Substitutions in a minibinder against a Knr4/Smi1-like domain

The target was a Knr4/Smi1-like domain-containing protein from the fungal family Ajellomycetaceae. Its site combined strands and loops, with exposed hydrophobic side chains among many glutamates.

Target sequence: MPYADPMEAGPSNSDSNSTFSPNKEAIKADIEALRSAFASRCVDPPLGWPAIHAFESRYGIILPEPYRTFVAEVASGCRDGPPEYGLNTLSNCCNRDDPDMARLALPFPLTKKWLWEDSPEPPEGFPSSAIGQDGEADIFGRGCLDLGTEGCGMDWYLIITGQQRGQIWLLTGEGAVPFGELFESMKVQPGFAGWALHWAAGKELMGSDEEYSM

Starting binder, a helical protein of 93 residues: MSKFEEYKREVFGNLVIQKKLVKKIIKNATPEQREELGEILDRFFAAFFAAMRIVVFSDDEDNIDEEYVEEKIEQQEEAIEELRELLEEVEAQ

Predicted complex (target, then binder):
């Protein structure tokens, strides 16, 4: 778990420097790979650190690495992808179930894939605080940012808050699954760098390693 | 490779094919052709999600409903053939 940051939101004096526990050399290597991968793409300009700090202060969170440094220094979005219809800019990452991002600092409630369409009971350990007034599980509205869509209600989310912080998940209207768990034979680096670099290498985010022709 | 992995490869392989065909159709599709495209995609994705529920989320790989999954894969393939026919129409105009 190269970017696991078990300390969730609650920045103290972290604004003065970036000495977080994540492996700094792994983060630096990932940023260099991402910078190279996006150099030839149609990107939106990076936001710069003052904008990132303002965003984090406003919502009471710390963005997970390497996404945090990526949007500060490399690109704030990219119309080429990932995913299929483009990487949302940070200002456009609001969830449809939480358009004001009021619950961004609340933990994302899933720890494993779940098909709520066929199994409406939440998984074991699902927090009762994420169960709505009518018994509905609140998944899309907690602790995650919408990075972009594959179309037809299949959207990629970056987990900001909670046990799954830093992971990328495919969320649909029927169920949710972490990136890389669609195929057991699929070996991917987890998180934003693995996800974006997988795409940049020409590999399908939701496909096998096979090449497909029309 | 197990039968289960073969089903996953088919279901998601068809998704990739569908994306490539749609990109080509959209370039020059008329409004009427875009409406037809939407109808084809509704059928494709109904089959895709029905199969995906099983091949991605099943906890018991030895006890999957193979006949149902194969039926949904066939429905995906029928929709893909409709996409190919639509692409030929678009490219001929």
């Amino acid at each position: 778990m190269p970017y696991a940051d078990p300390m969730e939101a609650g920045p103290s004096n972290s604004d003065s420097n970036s000495t977080f526990s994540p492996n700094k050399e792994a983060i630096k290597a990932d940023i260099e790979a991402l910078r190279s991968a996006f150099a030839s793409r149609c990107v939106d300009p990076p936001l710069g650190w003052p904008a990132i700090h303002a965003f984090e202060s406003r919502y009471g969170i710390i963005l997970p690495e390497p996404y945090r440094t990526f949007v500060a220094e490399v690109a704030s979005g990219c119309r080429d992808g990932p995913p299929e219809y483009g990487l949302n800019t940070l200002s456009n990452c609001c969830n449809r179930d939480d358009p004001d991002m009021a619950r961004l600092a609340l933990p994302f409630p899933l720890t494993k894939k779940w098909l709520w369409e066929d199994s409406p009971e939440p998984p074991e350990g699902f927090p009762s605080s994420a169960i709505g007034q009518d018994g509905e599980a609140d998944i899309f509205g907690r602790g995650c940012l919408d990075l972009g869509t594959e179309g037809c209600g299949m959207d990629w989310y970056l987990i900001i808050t909670g046990q799954q912080r830093g992971q990328i998940w495919l969320l649909t209207g029927e169920g949710a699954v972490p990136f890389g768990e669609l195929f057991e034979s699929m070996k991917v680096q987890p998180g934003f760098a693995g996800w974006a670099l997988h795409w940049a290498a020409g590999k399908e985010l939701m496909g096998s390693d096979e090449e497909y022709s029309m | 490779m197990s039968k289960f992995e073969e089903y996953k490869r088919e279901v998601f392989g068809n998704l990739v094919i569908q994306k490539k065909l749609v990109k080509k159709i959209i370039k020059n599709a008329t409004p009427e052709q875009r409406e037809e495209l939407g109808e084809i995609l509704d059928r494709f994705f109904a089959a895709f999600f029905a199969a995906m529920r099983i091949v991605v989320f099943s906890d018991d790989e030895d006890n999957i409903d193979e006949e149902y999954v194969e039926e949904k894969i066939e429905q995906q393939e029928e929709a893909i053939e409709e996409l190919r026919e639509l692409l030929e129409e678009v490219e001929a105009q």

On the target, the strands supplied M154, T172, G175 and A176, while the loops supplied L115, C152, L182, F183 and M206, along with acids such as E84, E174, E204 and E210. The binder faced them with helices 1 and 2. Binder residues mentioned here are all numbered below 80, and target residues above. All structures and binding outcomes were computed, not measured.

The first step, F12M+R53Y, made predicted binding much weaker than that of the start, and the variant could not be placed reliably. F12 in binder helix 1 had rested against L182, F183 and M206, while R53 in helix 2 lay along L115 and paired with E174. Losing either the ring or the charge could have been responsible.

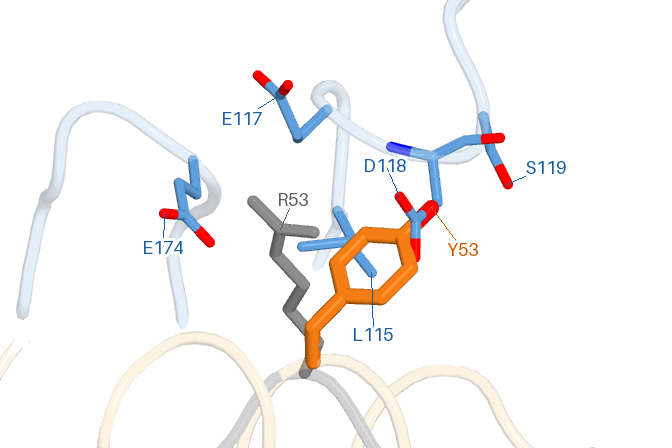
R53Y overlaid on the earlier pose, with the old side chain gray, the new one orange and target residues, including L115 and E174, blue. Only one of the repeated predictions is pictured each time, with dashes for its possible hydrogen bonds; the text goes by what most predictions agree on, which may be fewer bonds.

E5Q+F57V was predicted to be severely damaging and gave no trustworthy complex. Glutamine should have eased the repulsion between E5 in helix 1 and target E184, so suspicion fell on helix 2. There F57 had covered target K113, W114, L115, G175 and A176, a surface that valine is probably too short to span.

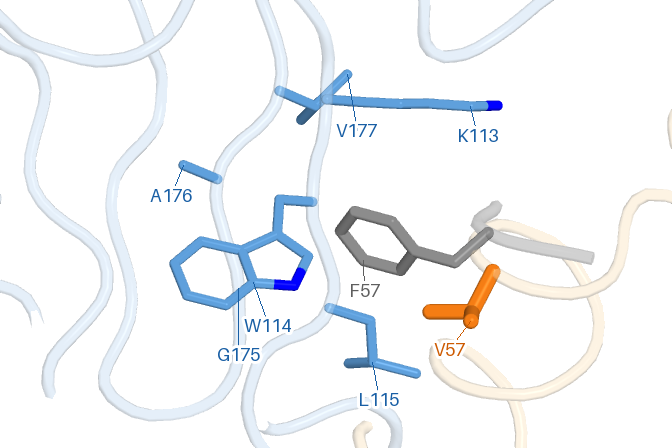
F57V overlaid on the earlier pose beside target W114, L115, G175 and A176.

With F12L+L15V+F57Q, the modelled interaction got far weaker, and its geometry became uncertain. The aromatic rings at binder positions 12 and 57 went together, and L15 in helix 1, which had only grazed target M154 and M206, was shortened. Lost hydrophobic packing was a likely cause, though it could not be assigned to one position.

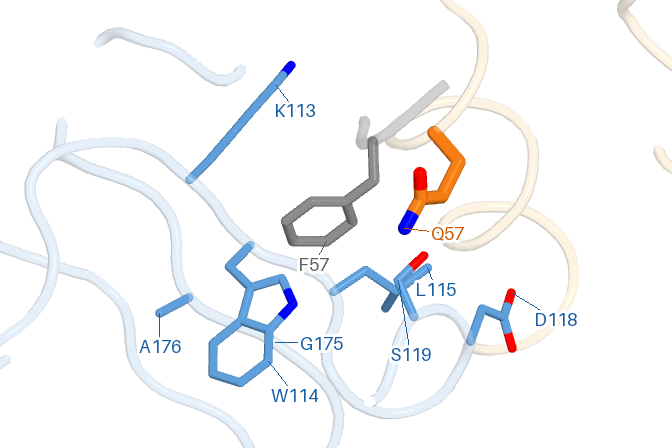
F57Q superimposed on the earlier pose near target K113, W114 and L115.

L15V+K19M also left predicted binding much weaker, with no dependable placement. K19 in helix 1 had formed salt bridges with target E84, E150 and E204. Methionine has a similar reach but no charge to offer that acidic cluster, and the smaller valine may have added to the loss.

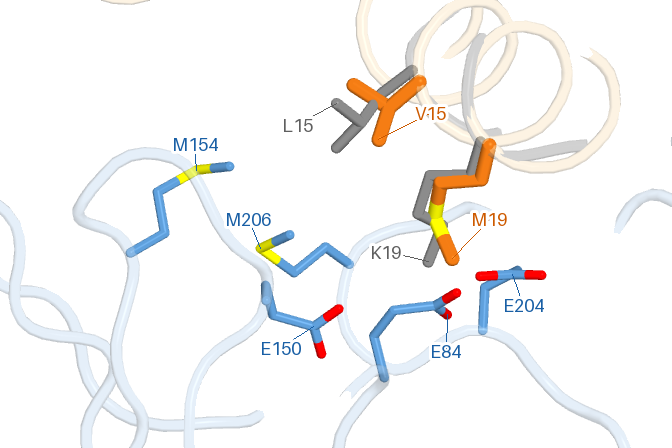
K19M and L15V on the earlier pose, with target E84, E150, M154, E204 and M206.

Next came R9L+F45D+F57Y, predicted to be very damaging. No clear binding mode emerged, but each substitution had a plausible cost. Leucine could not keep R9's hydrogen bond to target S208 or its salt bridge to E210. Aspartate put a charge where F45 in helix 2 had met C152, and tyrosine added a hydroxyl that the patch around L115 might not accommodate.

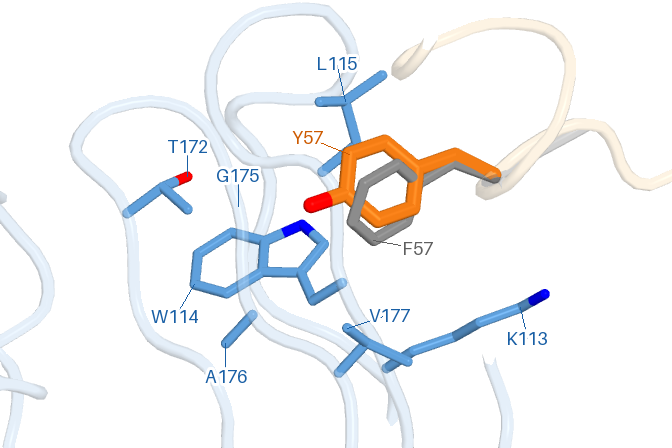
F57Y laid onto the earlier pose among target L115, T172, G175 and V177.

K24V+R53K made predicted binding stronger and replaced the start as the running best. V24 in helix 1 touched target M214 as lysine had, perhaps as a better hydrophobic match. Binder K53 stayed against L115 but paired with D118 instead of E174. Either substitution could have supplied the gain.

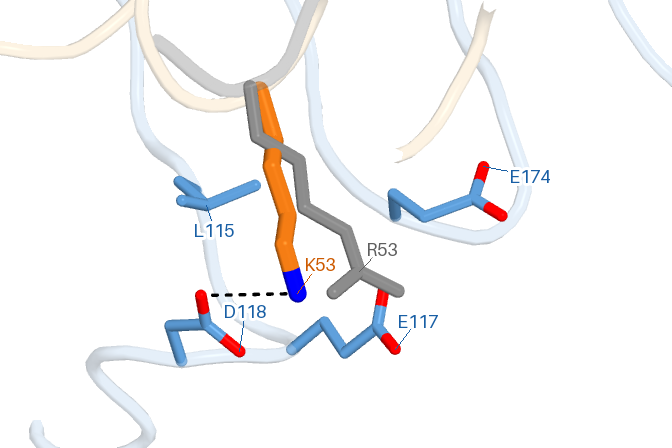
R53K with target L115, E117, D118 and E174.

On that background, R9E+K20I weakened the modelled interaction greatly, leaving no credible arrangement of the chains. Binder R9 had paired with target E210, so reversing its charge probably turned attraction into repulsion. Farther along helix 1, K20 had touched M214 and hydrogen-bonded to the backbone of Y212, a bond that an isoleucine side chain cannot make.

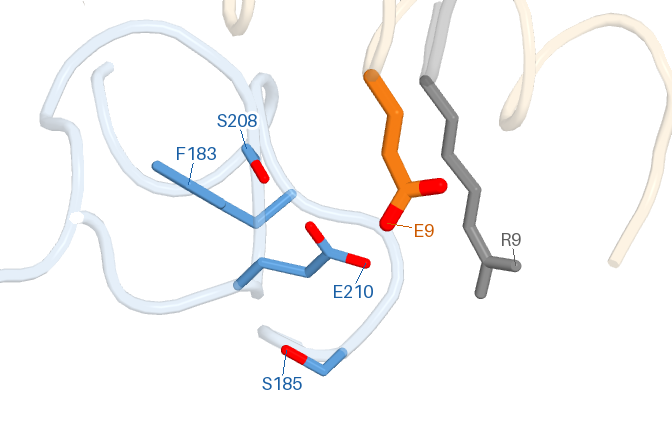
R9E near target F183, S208 and E210.

Predicted binding was far weaker for F57V+D59I, whose position on the target was unresolved. D59, in a binder loop, had only brushed K113, whereas F57 had packed broadly around L115 and G175. As in the earlier valine variant, removing the ring was the likelier explanation.

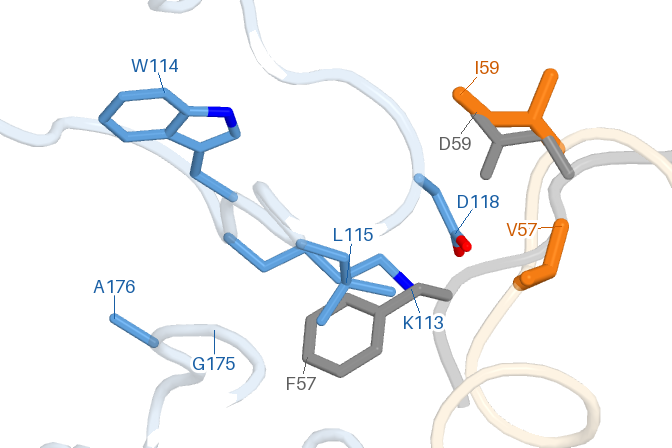
F57V and D59I beside target K113, W114, L115 and G175.

F4R+L15Y+S58Q made the modelled interaction much stronger and became the running best. Where binder L15 had scarcely reached M206, Y15 packed against both M154 and M206, and methionines often make good partners for aromatic rings. Binder M52 also gained contact with T172 and E174, although the K19 bridge to E150 and the K53 bridge to D118 were lost. R4 in helix 1 sat near the like-charged K113, and Q58 in the loop made no lasting contact, so the tyrosine offered the most natural explanation, though it was not tested alone.

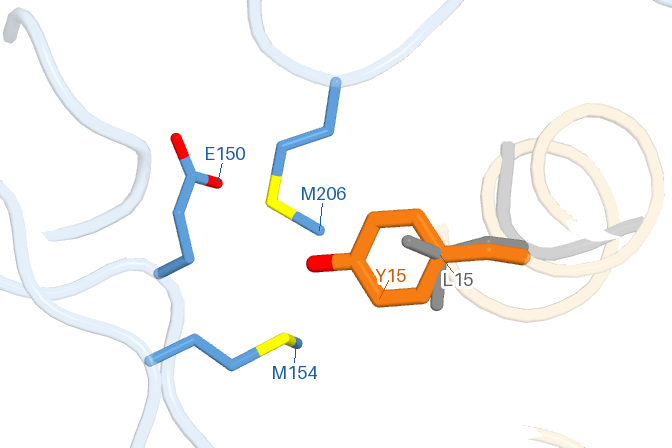
L15Y with target E150, M154 and M206.

K23A+F48I was predicted to be highly damaging. K23 in helix 1 had paired with target E84, F48 in helix 2 had leaned on M154, and neither replacement held a contact. Binder F45 now reached M154, apparently without making up the difference, and M52 left T172 and E174.

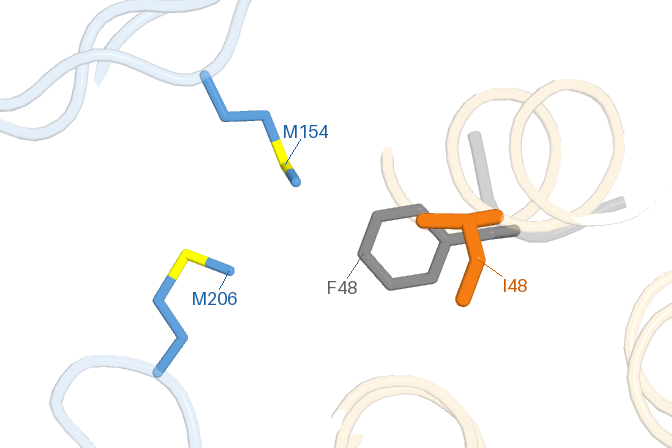
F48I beside target M154 and M206.

After R9Y+K19R, predicted binding was much weaker. Binder R19 kept the bridges to E84 and E204 and added E150, but Y9 merely skimmed Y212, giving up the arginine's contacts with F183, S208 and E210. Helix 2 also lost packing around T172 and E174. Those losses seemed to outweigh the extra ion pair.

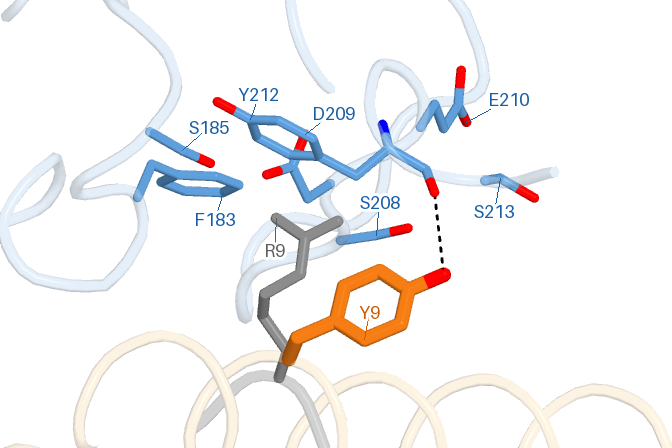
R9Y near target F183, S208, E210 and Y212.

R9H+K53R was predicted to be advantageous and was carried forward. Binder H9 stayed against F183 and E210, with a hydrogen bond to E210 in place of the salt bridge, suggesting that a full positive charge was not essential there. The restored R53 kept its packing on L115 and E174 and paired with target E117, whereas the lysine had by then no acidic partner in a salt bridge. The contributions could not be separated.

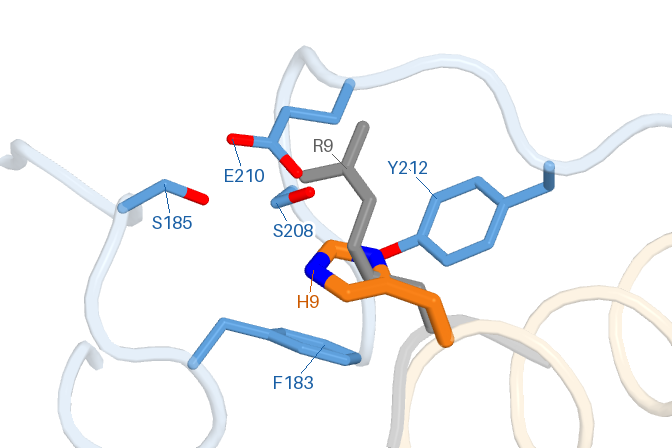
R9H with target F183, S208 and E210.

The modelled interaction got weaker with Y15W+K19N. Binder W15 still lay on M154 and M206, and I17 gained contact with Y212, but N19 offered only a hydrogen bond to E84 where lysine had bridged E84 and E204. The missing charge was a reasonable explanation, although the bulkier ring may also have fitted less well.

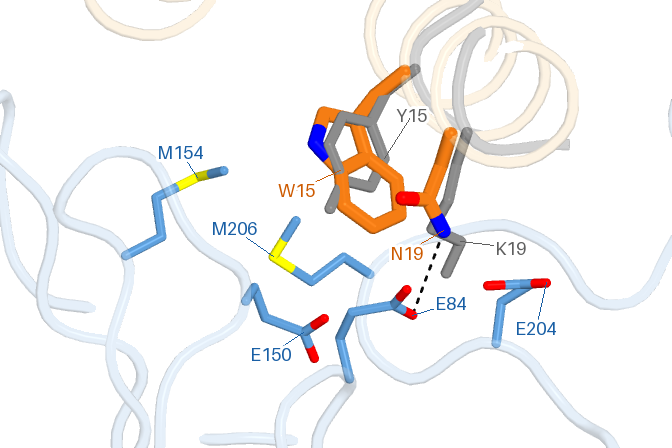
Y15W and K19N among target E84, M154, E204 and M206.

N14I+Y15V sharply weakened predicted binding. Position 14 in helix 1 had no stable contact before or after, while V15 fell short of target M154 and M206. Binder K19 also traded E84 for E150, F49 left C152, and M52 left T172. The pattern supported the idea that position 15 needed a large side chain.

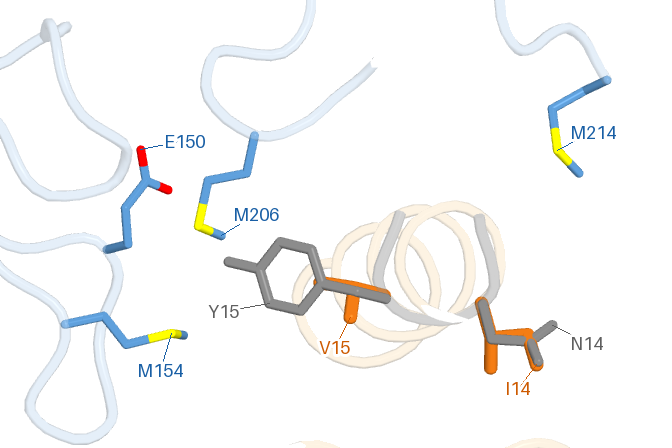
Y15V and N14I with target E150, M154, M206 and M214.

For M1N+E5H, the modelled interaction was far weaker. The binder's first residue made no persistent contact in either form. E5, despite its like charge, had packed against target F183 and E184 and hydrogen-bonded to the E184 backbone, whereas H5 kept only the packing on E184. The backbone bond and the F183 contact may have been worth more than relief from repulsion.

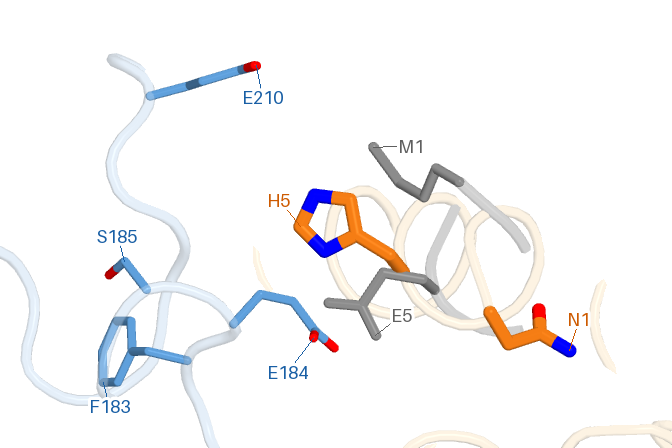
E5H and M1N with target F183, E184 and S185.

E5F+D59Y+E77I was likewise predicted to be strongly damaging. Binder F5 touched E184 without the backbone bond, and positions 5, 8, 9 and 12 all lost contact with target F183. Y59 gained packing and a backbone hydrogen bond at K113, while position 77 in helix 3 remained outside the interface. The loosening of helix 1 probably outweighed the gain in the loop.

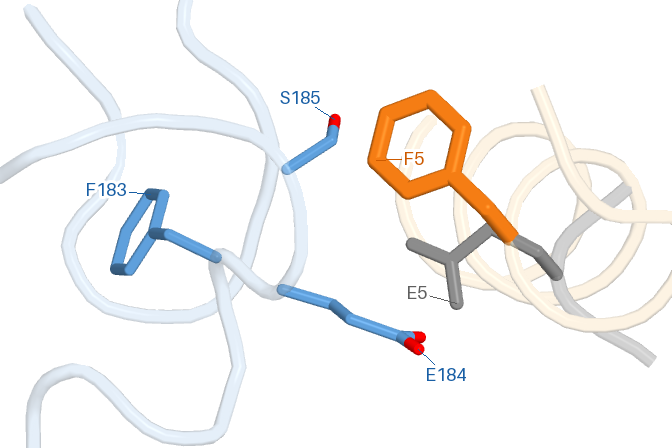
E5F beside target F183, E184 and S185.

E10D+Y15F+E77M gave much weaker predicted binding. Binder F15 still packed against M154 and M206, and positions 10 and 77 made no steady contacts either way. Elsewhere, R53 lost its bridge to E117, M52 left T172, and F57 traded E174 for W114. The tyrosine hydroxyl may have mattered, or aspartate may have destabilized helix 1, but the local contacts did not explain so large a drop.

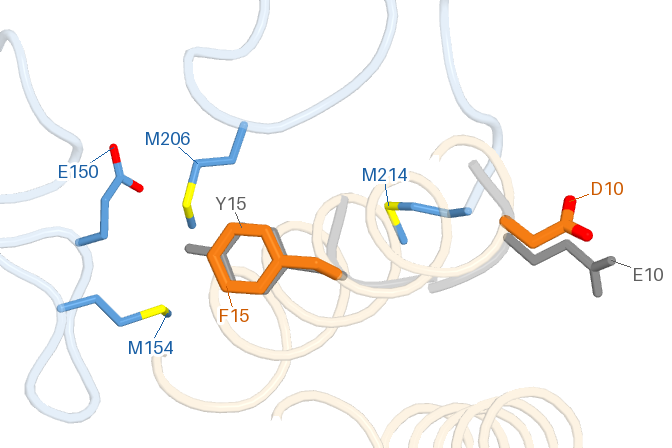
Y15F and E10D with target E150, M154 and M206.

The best design overall was therefore the one obtained with R9H+K53R. It differed from the start by F4R+R9H+L15Y+K24V+S58Q, with much stronger predicted binding and a confidently modelled interface.

Final binder sequence: MSKREEYKHEVFGNYVIQKKLVKVIIKNATPEQREELGEILDRFFAAFFAAMRIVVFQDDEDNIDEEYVEEKIEQQEEAIEELRELLEEVEAQ

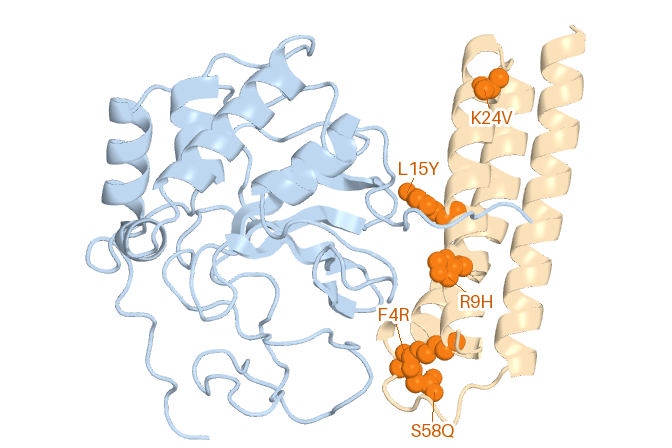
The whole final complex, with the target pale blue, the binder pale orange and side chains that differ from the start as orange spheres.

For this target, the predictions favored an aromatic face spread across two binder helices. In helix 1, F12 covered target L182, F183 and M206, and Y15 met M154 and M206. In helix 2, F45, F48 and F49 covered the patch formed by C152 and M154, M52 met T172, V56 rested on L182, and F57 lay across L115 and the stretch from E174 to V177. Around that face they favored lysines at binder positions 19 and 23 for the acids near E84, a long positive side chain at 53, histidine or arginine at 9 for F183 and E210, and glutamate at 5 for the E184 backbone.

Because substitutions always came in combination, these preferences remained inferences. The predictions argued against shrinking the aromatic side chains, removing positive charge at 19 or 23, putting an acid at 9 or 45, and replacing E5 merely because it sat near another glutamate. Even the close aromatic exchanges Y15F and F57Y appeared only in variants with much weaker predicted binding, leaving tyrosine at 15 and phenylalanine at 57 as the best-supported choices.